The target is a two-component transcriptional regulator of the LuxR family, from Bacteroidota; the chain shown may be only one domain of it. Proteins of this kind typically switch genes on or off in response to a signal relayed by a partner kinase. Nothing below was tested in the lab: the structures and the effects on binding are all a model's predictions.

Target sequence: MKRIIIADDHSFIRLGIIQILKDEYPTVEITEVGDGESLIKTVIQQDFDLVITDLEMPGRSGLDALVQIKLIKPSLPVLVLSIYTEELYAVRVLKAGASG

The binder is a 78-residue minibinder made of four helices.

Starting binder sequence: GMLDRLLSYAENPEEALESLEDSEDDEESLRRRGRDFRERIEELERSGDYTPEDQRIYAREYLRFNFQQAKFYYRRLQ

In silico complex, binder last:
């Protein structure tokens, strides 16, 4: 059984991703959070197989959350999604050890 | 399926990105596609005029766009 946490403030896309995942893997457990602070707190308290996060969230940014998550759980895969194409963010995400 | 693709990408992005199709985009076209995508998502969220199938379609295209964007910048780092 896979456990995924999704942090994204775009409810339309977040729900769509969840639907796709549950269609393909009905036993997947999905936890949703809407901000970077909640993401970090939840990742500290629970075990996940994958983190999916947006870079732009209220409060703490997804990039800051990524850095903290990799410090705390270095082997936890983190997938970063963004609709904003900026080279500096893409390079910083890759150098911080994220996938994507 | 999609979860397997996401996990493979998250765990070994270099291998996953090398297997993806190249896009014909340059940086400007990627930025334009991103802006268009954002505008469509915001309009759909505001109007609520969509079906669950529409939502799945847009989510798949969003993921595809993100992988193409990642491949574009990954190749520039090489």
């Amino acid at each position: 059984m896979k456990r995924i946490i999704i942090a994204d403030d775009h409810s339309f896309i977040r729900l769509g991703i969840i639907q796709i995942l549950k269609d393909e893997y009905p036993t997947v457990e999905i936890t949703e959070v809407g901000d970077g602070e909640s993401l970090i707190k939840t990742v500290i308290q629970q075990d996940f197989d994958l983190v999916i996060t947006d870079l732009e969230m209220p409060g703490r940014s997804g990039l800051d959350a990524l850095v903290q998550i990799k410090l705390i759980k270095p082997s936890l895969p983190v997938l970063v999604l963004s609709i904003y194409t900026e080279e500096l963010y893409a390079v910083r995400v890759l150098k911080a050890g994220a996938s994507g | 399926g999609m979860l397997d693709r996401l996990l493979s990408y998250a765990e070994n992005p270099e291998e996953a990105l090398e297997s993806l199709e190249d896009s014909e985009d340059d940086e400007e076209s990627l930025r334009r596609r991103g802006r268009d995508f954002r505008e469509r998502i915001e309009e759909l969220e505001r109007s609520g005029d969509y079906t669950p199938e529409d939502q799945r379609i847009y989510a798949r295209e969003y993921l595809r766009f993100n992988f193409q964007q990642a491949k574009f910048y990954y190749r520039r780092l090489q």

The site on the target has two main parts. One is a helix running from S11 to L21, with greasy residues such as F12, I13, I17 and I20 and an acidic neighbour, D23. The other is the strand and loop from V78 to E86, leading into a helix that carries E87, A90 and V91. In the starting model, the binder's helix 1 lies near target residues K2, I4, L21 and Y25, its helix 3 reaches F12, I13 and the loop around I83, and its helix 4 runs the length of the site, from F12 to V91. This starting design serves as the baseline.

Would you expect I41L, P52N and R60F together to loosen this binder's hold on the target? No, the model predicts a tighter hold, and all three mutations enter the baseline. On the binder's helix 3, I41 touches the target's F12 and I13; L41 keeps both and adds H10. At the start of helix 4, P52 hardly meets the target, while N52 makes a backbone hydrogen bond to Q19. Further along, F60 rests on I20, as R60 did. An aromatic ring probably suits greasy I20 better than a charge does, but the three changes came together, so none can claim the credit.

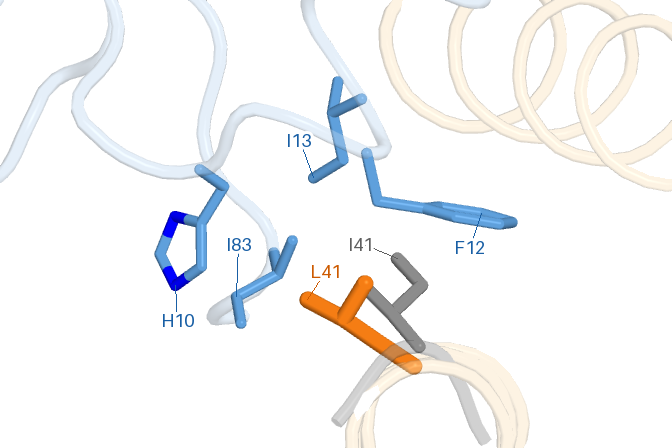
Close-up of I41L, with the old side chain in gray, the new one in orange and target residues H10, F12, I13 and I83 in blue. Only one of the repeated predictions is pictured each time, with dashes for its possible hydrogen bonds; only those that persist from model to model count as bonds in the text.

Consider E39R with E42L. Does the pair raise, lower or preserve binding to the target? It lowers it, by prediction, so the baseline stays as it was. Both residues sit on the binder's helix 3, and neither has a lasting contact with the target before or after the change. Elsewhere, binder residue L77 gains L94 and R56 loses its packing on Q19. These small shifts don't explain the drop.

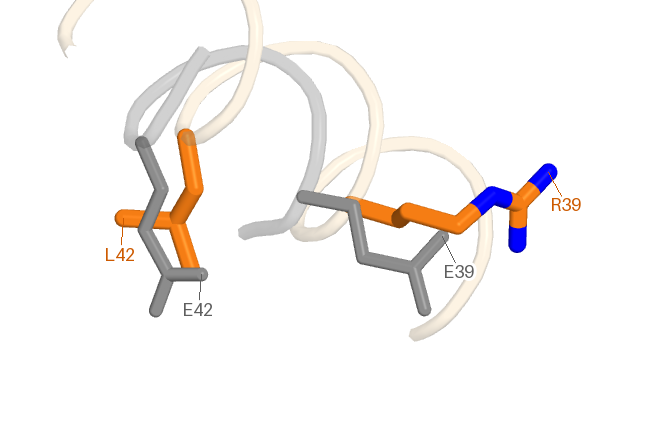
Close-up of E39R and E42L on the binder, where no target residue is close enough to be drawn.

A short answer, if you would be so kind: what is the expected effect of Y62F plus Q69L on binding? Essentially none is expected, and the baseline is kept. Both positions are on the binder's helix 4. Y62 packs against the target's I13, L81, S82 and I83 and hydrogen-bonds to the backbone of S82 and I83; F62 keeps the packing but has no hydroxyl for those bonds. Q69 gives up a hydrogen bond to T85, though L69 still lies against that residue. Perhaps the retained packing counts for more here than the lost polar contacts.

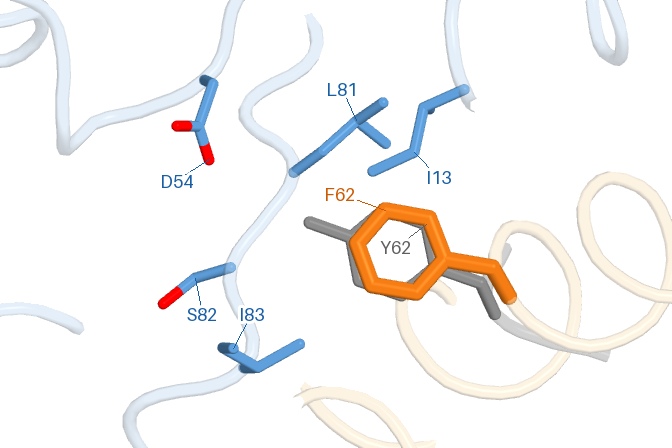
Close-up of Y62F, with target residues I13, D54, L81, S82 and I83.

Characterise the binding outcome of A10G, E27R, L30R and Y73S. Impaired binding, the model says, and none of the four is carried forward. In helix 1, A10 packs on the target's P77, which G10 only grazes. In helix 3, R27 forms a salt bridge with E87, where E27 had set like charges side by side, while R30 loses the backbone hydrogen bond that L30 made to T85. In helix 4, Y73 covers T85, E87 and A90, but S73 reaches A90 alone. The loss of a large aromatic side chain may outweigh the new salt bridge, though the variant can't separate the four effects.

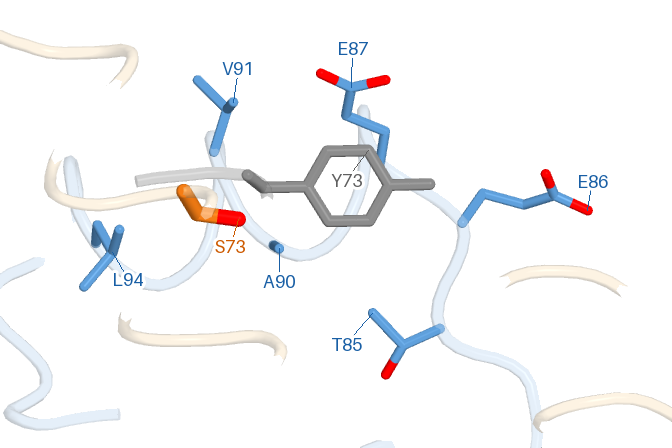
Close-up of Y73S, with target residues T85, E86, E87, A90, V91 and L94.

Claim: the R76N, L77F variant and the baseline bind the target about equally. True or false? True, about equally, as far as the model can tell; the baseline does not change. Both residues are near the end of the binder's helix 4. R76 has a salt bridge with the target's E87, and N76 has no steady contact at all. L77 packs on V91, whereas F77 turns to Y89. Meanwhile binder residue R31 picks up a salt bridge with E86, which may offset the one that was lost.

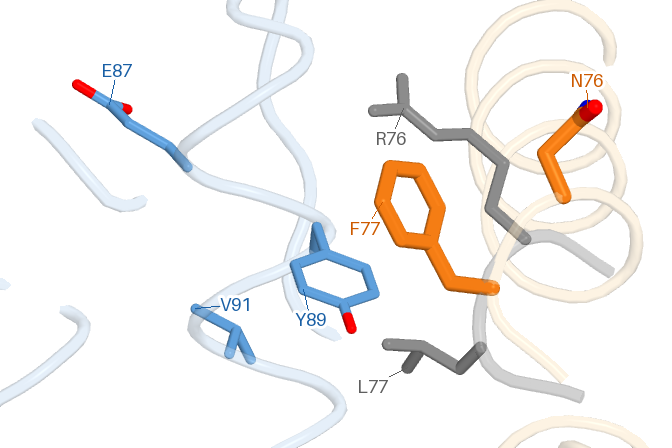
Close-up of R76N and L77F, with target residues E87, Y89 and V91.

Would you expect L6V and R56T to loosen the hold? Yes, a looser hold is predicted, and the baseline stands. In helix 1, V6 still packs on the target's L79 and adds I52. In helix 4, R56 lies on Q19 and I20 and forms a salt bridge with D23; T56 keeps only I20. Two nearby hydrogen bonds to Q19, from the backbone of N52 and from Q55, also disappear. Losing the positive charge opposite D23 is a likely contributor, but L6V was changed at the same time.

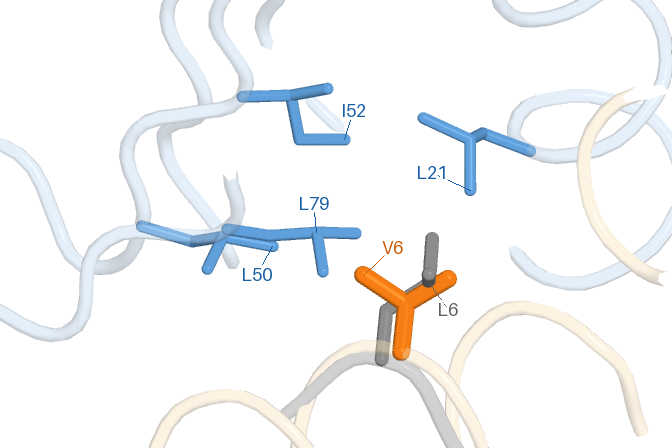
Close-up of L6V, with target residues L21, L50, I52 and L79.

Consider E11A, R31Y, R38L and Y73Q. Do they raise, lower or preserve binding? They lower it, according to the model, and the baseline is retained. In helix 1, A11 loses contact with the target's P77. In helix 3, Y31 spreads over Y84, T85, E86 and E87, where R31 touched T85 alone, but L38 drops R38's hydrogen bond to the backbone of I83 and its packing on Y84. In helix 4, Q73 holds on to A90 and loses T85 and E87. Glutamine has no aromatic ring to cover that patch, which may be part of the cost; the four changes remain tangled.

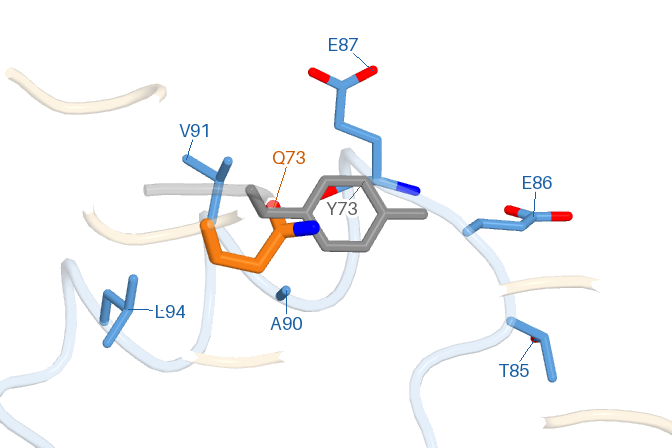
Close-up of Y73Q, with target residues T85, E86, E87, A90, V91 and L94.

What is the expected effect of L3Y and Q55A on binding or two? Enhanced binding is expected, and both mutations join the baseline. In helix 1, L3 packs on the target's L21 and Y25; Y3 adds K2, I4 and L50, and the backbone hydrogen bond to E24 remains. In helix 4, A55 gives up Q55's hydrogen bonds to Q19 and to the backbone of F12, along with its packing on G16, but still sits on F12 and L15. The larger aromatic side chain at position 3 plausibly pays for those losses, although the pair was never split.

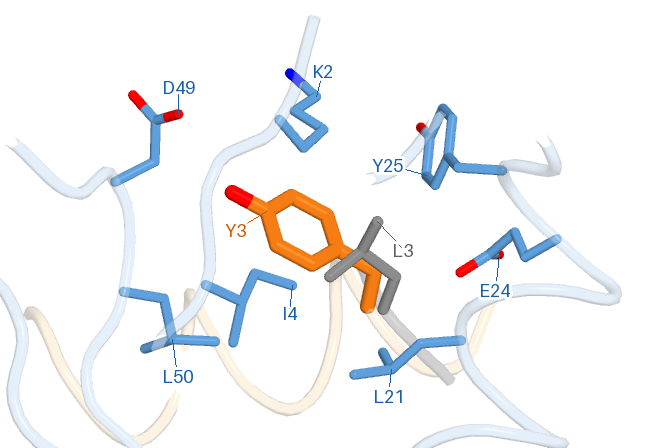
Close-up of L3Y, with target residues K2, I4, L21, E24, Y25, D49 and L50.

Characterise the binding outcome of G1S, G34S, E45D and D54E. Improved binding is predicted, and the four mutations are added to the baseline. The clearest new contact is in the binder's helix 3, where S34 hydrogen-bonds to the backbone of the target's I83; glycine has no side chain to do this. Also in helix 3, D45 only skims H10 and F12, whereas E45 packed on H10. S1, at the start of the chain, and E54, in helix 4, stay at the fringe. Elsewhere, binder residue Y50 gains L15 and Y58 gains I13. S34 may help, but the set doesn't isolate it.

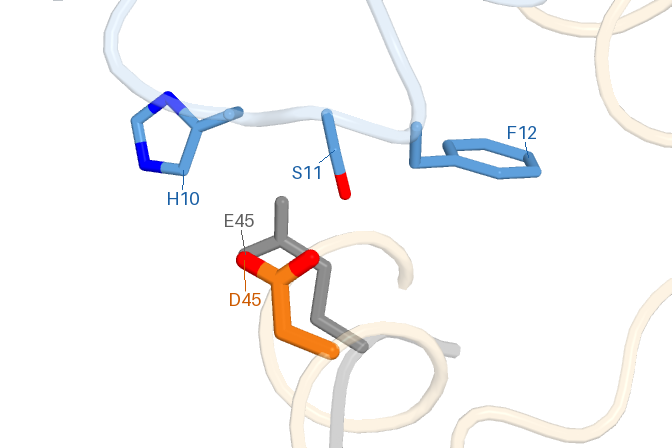
Close-up of E45D, with target residues H10, S11 and F12.

Claim: the D36L, A59V, N66S variant and the baseline bind the target about equally. True or false? False; the variant is predicted to bind worse, so the baseline holds. In helix 3, residue 36 has no steady contact either way. In helix 4, V59 keeps A59's packing on the target's G16 and I17 and adds I13 and I20, so more contact doesn't bring better predicted binding here. N66 packs on L81 and hydrogen-bonds to the backbone of S82; S66 does neither. Serine's shorter side chain may fall short of the strand, but the blame can't be assigned within this trio.

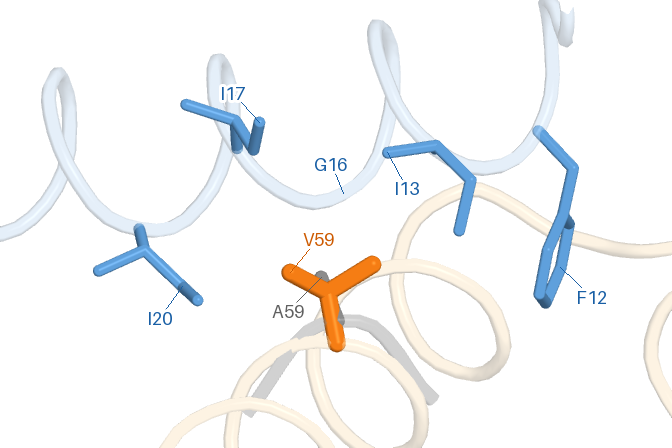
Close-up of A59V, with target residues F12, I13, G16, I17 and I20.

Would you expect E39R with N66S to loosen the binder's hold? Yes, and by a large margin in the model's estimate; the baseline is unchanged. R39, on helix 3, has no steady contact with the target, just like E39. On helix 4, S66 merely brushes L81 and S82 and loses N66's hydrogen bond to the backbone of S82. Its neighbour Y62 also loses S82 and its hydrogen bond to the backbone of I83. A shorter polar side chain at 66 fits this local loosening, but the contacts don't account for the full size of the drop.

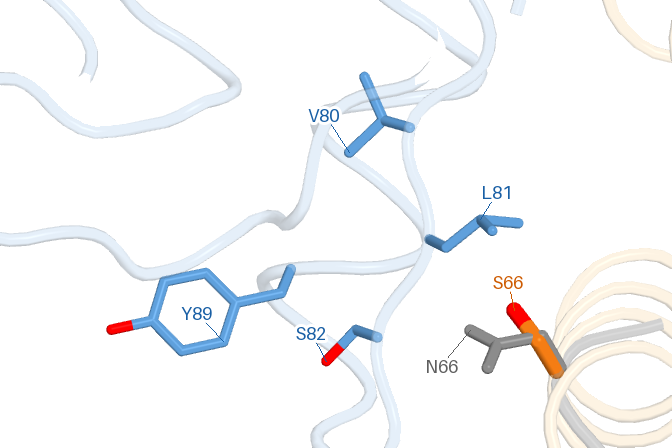
Close-up of N66S, with target residues V80, L81, S82 and Y89.

Consider L41I with N66S. Does binding rise, fall or hold steady? It falls steeply, by prediction, and the baseline stays put. On helix 3, L41 packs on the target's H10, F12, I13 and I83, while I41 keeps only H10 and I13. On helix 4, S66 again loses L81 and the hydrogen bond to the backbone of S82. Binder residue D45 gains hydrogen bonds to the backbone of S11 and F12, yet these don't rescue the variant. The lost greasy contact at 41 may add to the loss at 66, though the two can't be weighed separately.

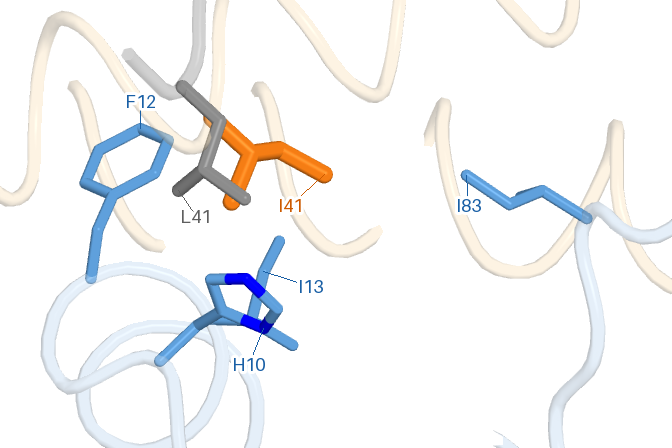
Close-up of L41I, with target residues H10, F12, I13 and I83.

A brief answer again, please: what is the expected effect of Y3L and A59V on binding? Diminished binding is expected, and neither mutation is kept. On helix 1, L3 retreats to the target's L21 and Y25, giving up K2, I4, L50 and the backbone hydrogen bond to E24. On helix 4, V59 once more adds I13 and I20 to G16 and I17. The smaller, non-aromatic side chain at position 3 probably covers too little of its pocket, but A59V could share the blame.

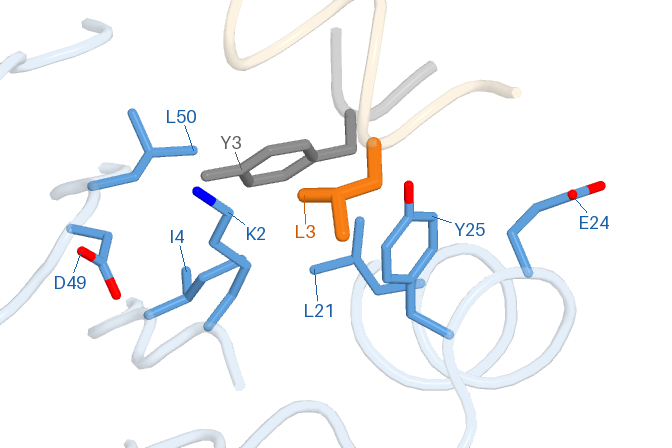
Close-up of Y3L, with target residues K2, I4, L21, E24, Y25, D49 and L50.

Characterise the binding outcome of L6M and Y62F. Unchanged binding, in the model's view, and the baseline remains. On helix 1, M6 keeps L6's packing on the target's L79 and adds L21 and I52. On helix 4, F62 still lies against I13, L81, S82 and I83 but lacks Y62's hydrogen bond to the backbone of I83. The aromatic ring appears to do most of the work at 62, unless the gains at position 6 are hiding a small cost.

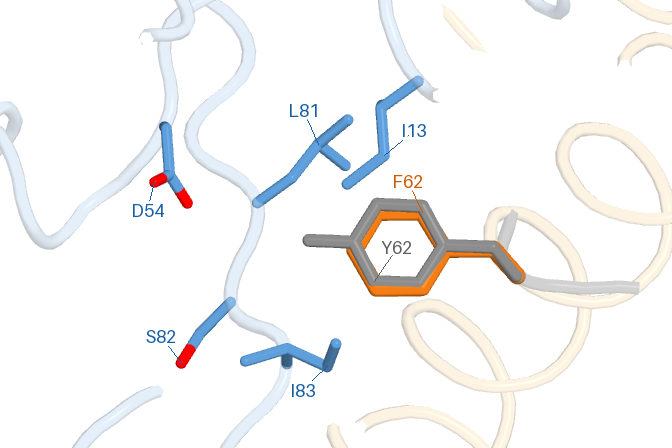
Close-up of Y62F, with target residues I13, D54, L81, S82 and I83.

Claim: the F37M, L77I variant and the baseline bind the target about equally. True or false? True, about equally by prediction, and the baseline is left alone. On helix 3, M37 packs on the target's I83 just as F37 did. On helix 4, I77 stays on V91 in place of L77. Each swap trades one greasy side chain for another, which may be all these two spots require.

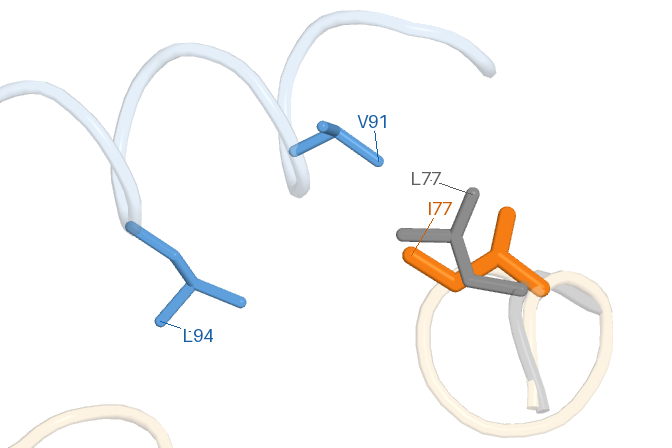
Close-up of L77I, with target residues V91 and L94.

Would you expect Y58K and A59M to loosen the hold on the target? Yes, a much looser hold is predicted, and the baseline stands. Both are on the binder's helix 4, facing the target's first helix. Y58 packs on F12 and I13; K58 keeps F12 alone. M59 reaches I13 and I20 as well as G16 and I17, which A59 already touched. On helix 3, L41 loses H10 and I83. Putting a charge where an aromatic ring met greasy residues is a plausible cost, though the bulkier M59 may matter as much.

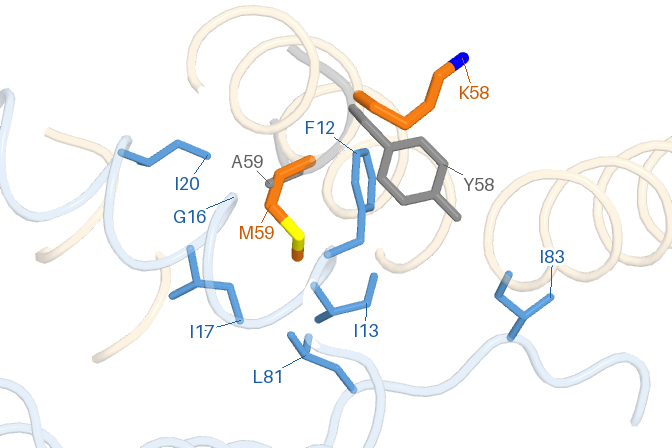
Close-up of Y58K and A59M, with target residues F12, I13, G16, I17, I20, L81 and I83.

Consider L41Y, E54S and R56Q. Do they raise, lower or preserve binding? They lower it, the model predicts, and the baseline is again retained. On helix 3, Y41 keeps the target's H10, F12 and I13 but loses I83. On helix 4, residue 54 stays at the edge of F12 either way, while Q56 replaces R56's salt bridge to D23 with a hydrogen bond and gains I20. Swapping a charged partner for a neutral one may weaken the pull on D23, but the change at 41 is just as much a suspect.

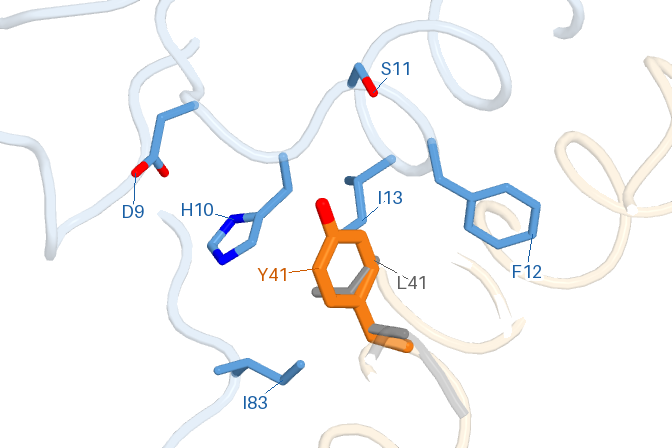
Close-up of L41Y, with target residues D9, H10, S11, F12, I13 and I83.

The best design overall is therefore the variant that added G1S, G34S, E45D and D54E to the two earlier improved sets, and its predicted binding is far better than the starting design's.

Final binder sequence: SMYDRLLSYAENPEEALESLEDSEDDEESLRRRSRDFRERLEELDRSGDYTNEEARIYAFEYLRFNFQQAKFYYRRLQ

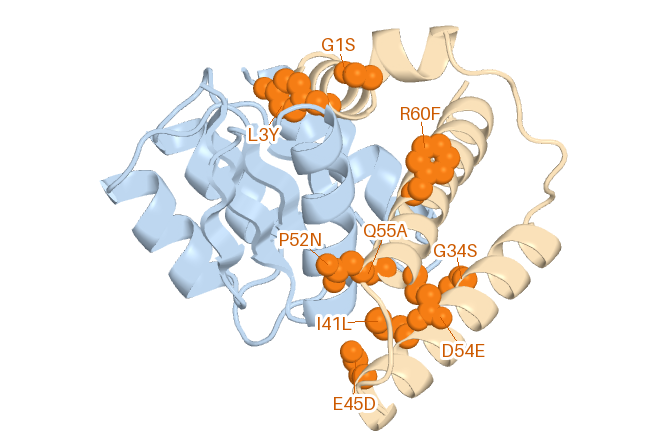
The whole final complex, with the target in pale blue, the binder in pale orange and the side chains that differ from the start as orange spheres.

What does this target want from a binder? Against its first helix, the predictions favor greasy side chains of the right size. Leucine at binder position 41 is in the best design, and both isoleucine and tyrosine there appear in weaker variants. Position 59 seems to want small alanine: valine and methionine touch more of the target, yet every variant carrying them is predicted to bind worse. Tyrosine at 58 and phenylalanine at 60 also belong to the favored surface. Beside them, arginine at 56 faces D23, and both replacements tried there, threonine and glutamine, come with weaker predicted binding.

Near K2, I4, L21, Y25 and L50, the predictions favor tyrosine over leucine at position 3, a preference seen in both directions. Along the strand and loop, asparagine at 66 looks valuable, since serine there accompanies a loss every time, and serine at 34 offers a hydrogen bond to I83. Position 62 tolerates phenylalanine in place of tyrosine, so its hydroxyl seems dispensable; no side chain without a ring was tried there. Tyrosine at 73 is favored over serine or glutamine.

Some places are forgiving: 37 accepts phenylalanine or methionine, and 77 accepts leucine, isoleucine or phenylalanine. The things to avoid are a charge at 58, extra bulk at 59, a shortened side chain at 66, and casual changes at 39, where arginine twice accompanies a loss that its contacts don't explain. Since every variant combined several mutations, these are leanings drawn from patterns, not verdicts on single residues.